The starting design was a 64-residue helical minibinder, modelled with its first and third helices lying against a non-ribosomal peptide synthetase module from Ammoniphilus. The target sequence may represent a single domain of that protein.

Target sequence: MAKRLATNYEFLKLQVTPVQMKHIIQYFEQESTPQVCVLDNGDTELSLQDKDQVIPLTFQSYGHRYVLEGSVMVKDLKLANMIRKTVTDYKGHAKVQRIYESFSMRYDYAYGIVIKIQEVRNNKIRLVYEFEDTLGDLRRLYEAQGVEDQIAWVKLQVDQLLEQRNKGEHLNDIDSALTKLAHELFVLEAT

Starting design: SEEYERREALLRQVGKSVIEASGGSKKVKKIAEKYLKRFQKSNLNDSEFEDLLDEFIDALVAAR

Here is the predicted structure of the unmutated complex.
Amino acid sequence: MAKRLATNYEFLKLQVTPVQMKHIIQYFEQESTPQVCVLDNGDTELSLQDKDQVIPLTFQSYGHRYVLEGSVMVKDLKLANMIRKTVTDYKGHAKVQRIYESFSMRYDYAYGIVIKIQEVRNNKIRLVYEFEDTLGDLRRLYEAQGVEDQIAWVKLQVDQLLEQRNKGEHLNDIDSALTKLAHELFVLEAT
Amino acid sequence: SEEYERREALLRQVGKSVIEASGGSKKVKKIAEKYLKRFQKSNLNDSEFEDLLDEFIDALVAAR
């Protein structure tokens, strides 16, 4: 039977209000005994006990918002699931590796939903699921986010199109899409 | 709803992918059908759906 040994959050990012940050801290307090420390610079550090280690989650203060960004290796399955629920409940982003004895499963989250699942076994990657963005479903999620998240999304789209362009696929369509995205990025950055 | 259809398509695509990887295993097919029916009978929020998906993947992996 396959048993999950660990969960590696290679990347996670949440942007939350102070009230949302308090709710996240309360959520972890209900199931564990975390330490909470407000640092001199206004950041808040949530320290989670994970078996024999302590995992710091730091909420960086940006005016009326807090940003949690980082990577963590989590051994306890309940704690790993609590972090996943936090990503989904607060429409966050993550790249997650679920580690098993002989293989791993990789999950990509955007705006709180899974957009890609891959199995990695014997250095081979098998696609299990990839979200197909038909008629702007991700666009609607994008528009619900703040300007900083919108800029990050546009930059990711540009990176993906540039990679396809280097492969020589659909060059006219790609150049048209890049022009639209460059214009949108300019508008967002002037905001 | 669009969200319901996206989630249903996700479960179908994951099931199909693992069935193919297992060489058409009847055990894997039964698990895929079980979880799809369970989803269709429920009204899940985002967190509850991700819990269902986790459980689904774990069951498929265990059956391979």

On helix 1, the binder's L10, Q13 and V14 gathered around target Y129, while S17 hydrogen-bonded to target R126 on the same strand. Helix 3 presented an acidic face, with D46, D51 and D54 forming salt bridges to a basic patch made of the target's R84, K85, K91 and R98. Farther along, binder V61 rested on target F103. All structures and binding changes described here were computed, and none was measured.

The first variant combined Q13R and D51E, and it was predicted to bind more weakly than the starting design, which remained the running best. Arginine kept the glutamine's contact with target Y129, adding a salt bridge to target E132 and a hydrogen bond to the backbone of target E130. Glutamate at position 51, however, lost the aspartate's salt bridges to target R84 and K85. The two acids differ by only a methylene group, so reach may matter here as well as charge, and that loss may have outweighed the arginine's gains.

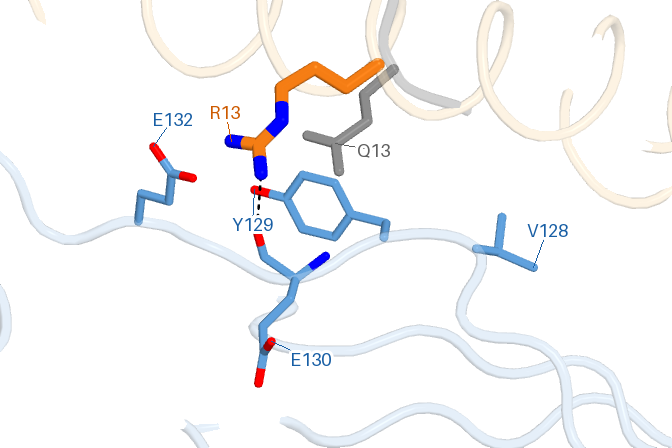
Q13R beside target Y129, E130 and E132, with the old side chain in gray, the new one in orange and target residues in blue. Each close-up shows one of several predicted models, with close polar atoms joined by dashes; a bond that most other predictions lack is treated as absent in the text.

With D54S, predicted recognition of the target continued about unaltered, and the swap was not kept. The aspartate had formed salt bridges with target R84 and R98. Serine still lay against the first of these arginines and hydrogen-bonded to the second, which suggests that a small polar group can stand in for the charge.

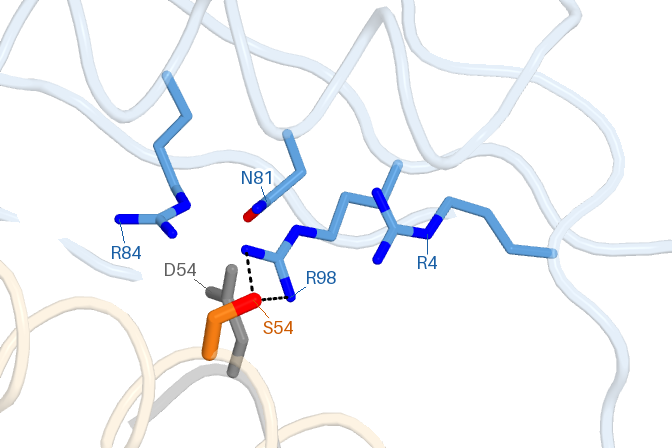
D54S with target R4, N81, R84 and R98.

Computed binding strength for the S17M and A62R variant was far lower than for the running best, and the binder could not be placed reliably on the target. Binder S17 had hydrogen-bonded to target R126 while fitting against target V128, whereas A62 had only grazed target M1. Methionine is larger than serine and lacks its hydroxyl, making it a plausible cause, although the new arginine may also have contributed.

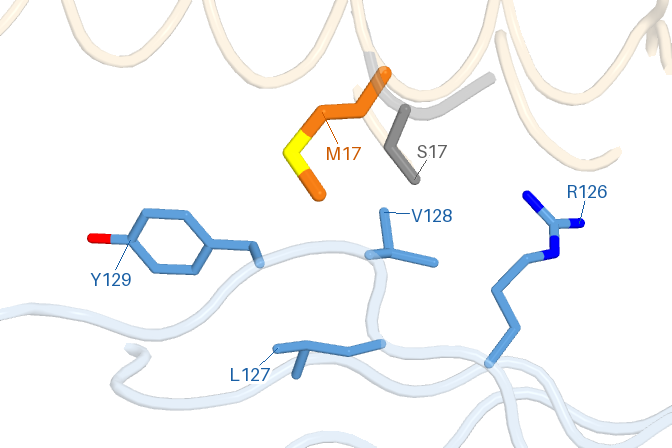
S17M alongside target R126, L127, V128 and Y129.

A variant carrying S47A, D51E and R64H was modelled as a weaker binder than the running best. Alanine settled against target K85, which the serine had only brushed, but E51 again failed to reproduce the aspartate's salt bridges. Histidine removed the binder's terminal arginine from the like charges of target R121 and R126, at the cost of its salt bridge to target E119. Binder D54 also stopped packing against target R84. The lost charge pairs could explain the decline.

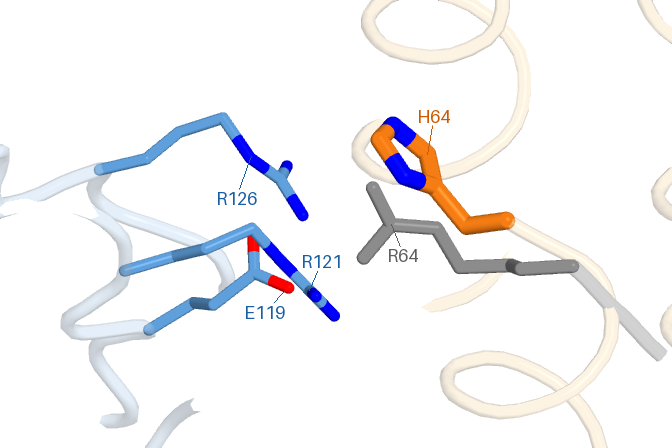
R64H near target E119, R121 and R126.

When Q13F, S47Y and D51E were made together, predicted recognition deteriorated sharply, leaving no dependable model of the complex. Binder Q13 had leaned on target Y129, and S47 had sat at the edge of target K85 and D89. Aromatic rings may have been too bulky for these sites, but their effect could not be separated from that of D51E, which had already appeared in two poorer variants.

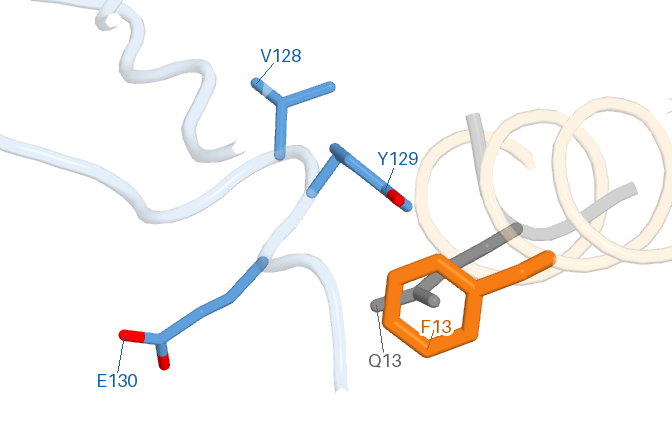
Q13F next to target V128, Y129 and E130.

Modelled binding strength for the E2A and E3K variant was higher, and it became the running best. Binder E2 had paired with target R140 but also lay near the like charge of target D137. Alanine gave up both and just brushed target L135, while position 3 had no lasting contact before or after. Elsewhere, binder A62 gained a backbone hydrogen bond with the target's A2, and binder A21 lost its contact with target R126. Less negative charge near the target's aspartate may have helped, though neither swap was tested alone.

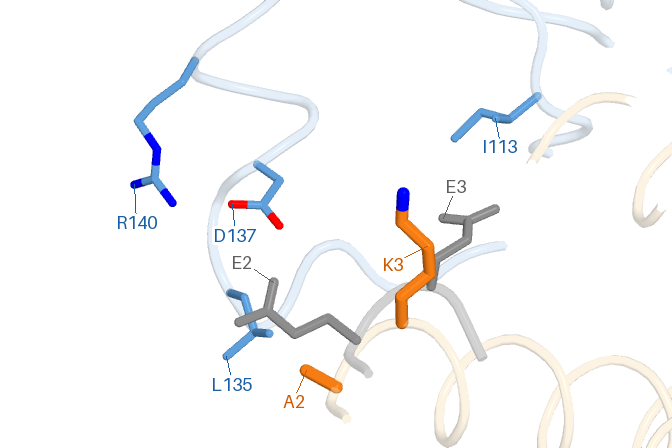
E2A and E3K with target L135, D137 and R140.

The variant with S47R and D54A was predicted to bind far more weakly than this running best and had no convincing bound position. Before the swaps, S47 had hydrogen-bonded to target K85 and D89, and D54 had packed against target R84 and paired with target R98. Unlike the serine tolerated earlier, alanine at position 54 offers no side-chain hydrogen bond. Arginine at position 47 also brings positive charge toward a basic patch, so either swap could have done harm.

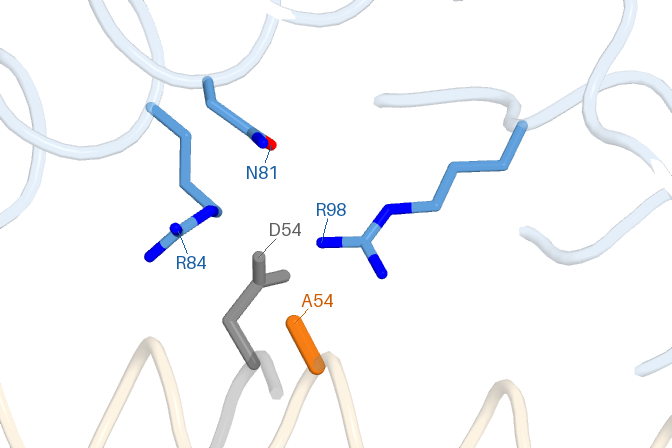
D54A among target N81, R84 and R98.

With A2N, D46W and A62F in place, computed recognition fell steeply, and the binder's placement became uncertain. Binder A2 had made only slight contact, but D46 had formed a salt bridge with target K91, and A62 had bonded backbone to backbone with the target's A2. Losing the acid or crowding either site with a large ring might account for the result.

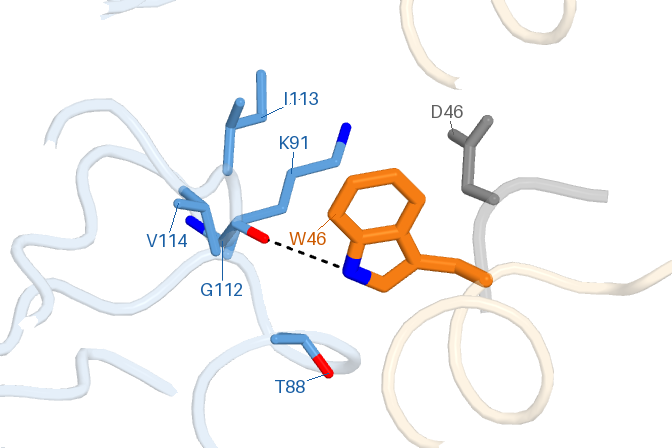
D46W with target T88, K91, I113 and V114.

Predicted binding strength for the V14S, V18S and E50K variant was far below that of the running best, with no trustworthy bound arrangement. Binder V14 had rested on target Y129, V18 had lightly touched target V128, and E50 had lain against target T88 and I113. The serines removed nonpolar surface from helix 1, while lysine reversed a charge on the acidic face of helix 3. Both sides of the interface may therefore have suffered.

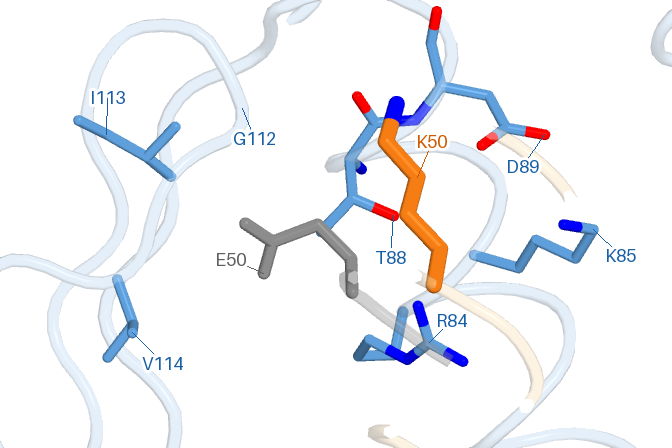
E50K, laid onto the earlier design's pose, near target R84, K85, T88 and I113.

Pairing R6Y with Q13I gave a binder expected to bind more weakly than the running best. Tyrosine traded the arginine's contact with target L135 for packing against target F131 and a hydrogen bond to target Y129. Isoleucine only skimmed target V128 and Y129, where glutamine had lain against the tyrosine ring. A side chain that branches close to the backbone may reach that ring poorly, though the paired swaps left the cause open.

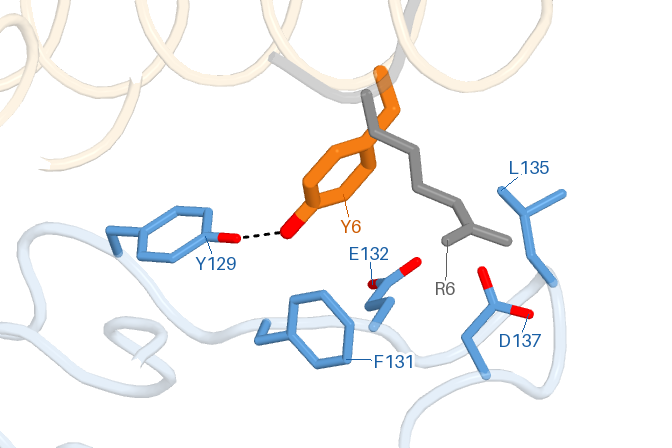
R6Y beside target Y129, F131 and L135.

When D58R was made alone, modelled recognition deteriorated. The aspartate had formed salt bridges with target R4 and R98. Arginine instead lay against target M1 and Y100 and hydrogen-bonded to the backbone of target A2, and the binder shifted. Some contacts appeared elsewhere, but binder D51 lost its salt bridge to target K85, and binder S47 its hydrogen bond to target D89. An acid at position 58 appeared to help align helix 3 with the basic patch.

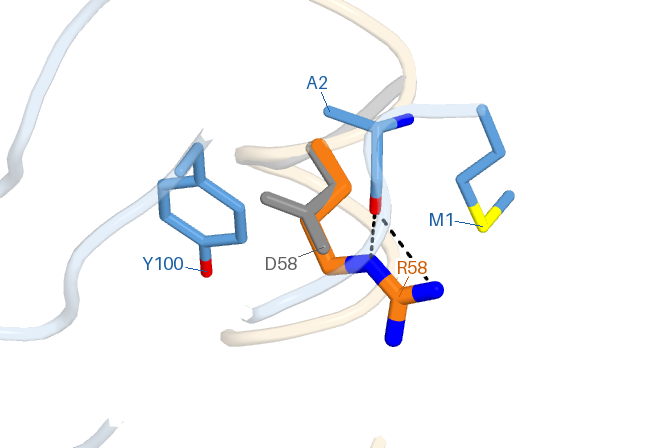
D58R with target M1, A2 and Y100, the old binder laid onto the new pose.

For the S17E, L53I and D58Q variant, computed binding strength was far lower than for the running best, and no reliable complex emerged. Glutamate might seem a natural partner for target R126, but it replaced a small serine that already bonded to that residue. Glutamine removed the charge that had paired with target R4 and R98, while binder L53 had only just reached target V114. Positions 17 and 58 were thus the likelier sources of the loss.

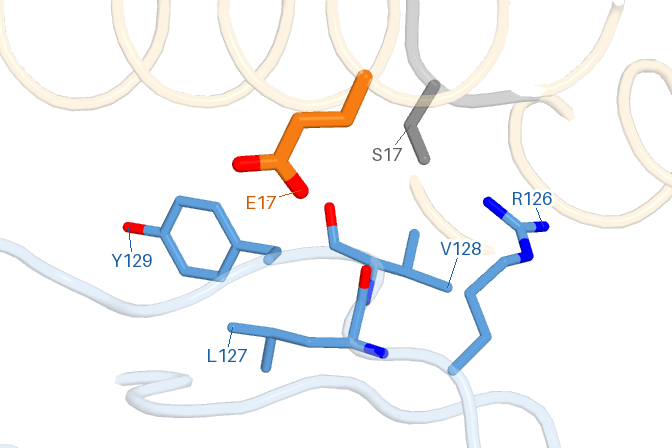
S17E alongside target R126, L127, V128 and Y129.

The single swap L10A gave a variant predicted to bind far more strongly, and it became the running best, with E2A and E3K retained. Alanine packed against target Y129 as leucine had. On helix 3, binder E50 gained a hydrogen bond to the backbone of target V114, and binder D46 lost its salt bridge to target K91. The smaller side chain may have let the binder seat more comfortably, but the contacts alone did not explain so large a gain.

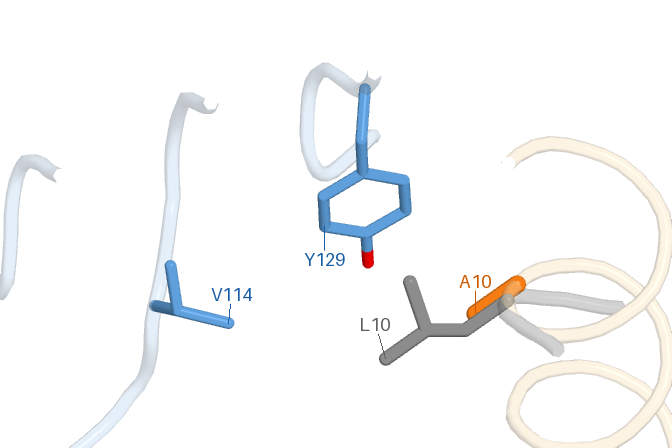
L10A with target V114 and Y129.

After V61L, predicted recognition was essentially unchanged, and the running best stayed as it was. Valine and leucine both nestled against target Y100, F103 and M105, so this nonpolar patch seemed to accept either. The neighbouring binder residue, A62, lost its backbone hydrogen bond with target A2.

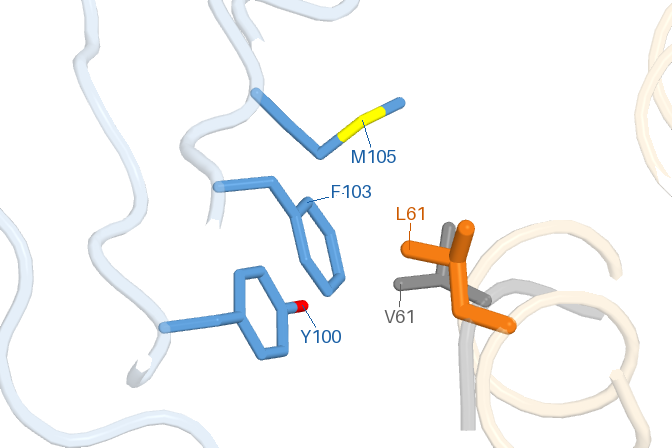
V61L against target Y100, F103 and M105.

Modelled binding strength for the R7Q, A9N and V61L variant was higher than for the running best, and all three swaps were kept. Positions 7 and 9 made no persistent target contact in either form, and L61 touched target Y100 and F103 but no longer M105. Binder V14, D46 and S47 gained packing against target V128, I113 and D89, respectively. Meanwhile, binder L53 and I57 lost contact with target V114 and I117, and binder D58 lost its salt bridge to target R98. Since V61L alone had made little difference, the helix 1 swaps probably contributed indirectly, by themselves or together with the leucine.

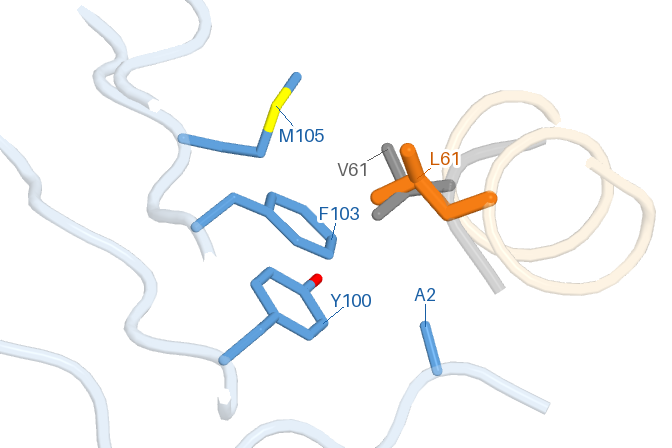
V61L with target A2, Y100, F103 and M105.

That variant was the best overall. It carried E2A, E3K, R7Q, A9N, L10A and V61L, had a confidently modelled interface, and was predicted to bind far more strongly than the starting design.

Final design: SAKYERQENALRQVGKSVIEASGGSKKVKKIAEKYLKRFQKSNLNDSEFEDLLDEFIDALLAAR

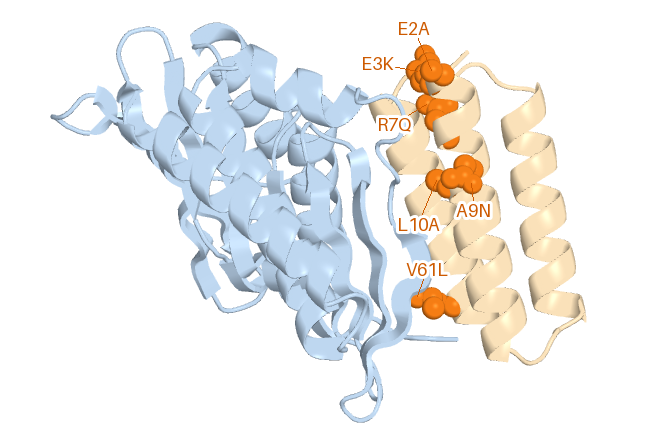
The whole final complex, with the target in pale blue, the binder in pale orange and side chains that differ from the start as orange spheres.

Against this target, the predictions favored a close fit of helix 1 along the strand running from target R126 to Y129. Alanine in place of leucine at binder position 10 was the clearest single gain, and it sat alongside glutamine at 13, valine at 14 and a small, hydrogen-bonding serine at 17. A less acidic start to that helix was also favored.

On helix 3, the predictions favored acids facing the target's R4, R84, K85 and R98, particularly aspartate at binder positions 51 and 58, with either aspartate or serine at 54. Binder S47 and E50 supplied hydrogen bonds and packing nearby, and valine or leucine at 61 covered target Y100 and F103. The predictions argued most directly against arginine at binder position 58. They also disfavored variants with glutamate at 51, alanine at 54, lysine at 50, serines at 14 and 18, or larger side chains at 17, 46, 47 and 62, although each of those was tested only in combination with other swaps.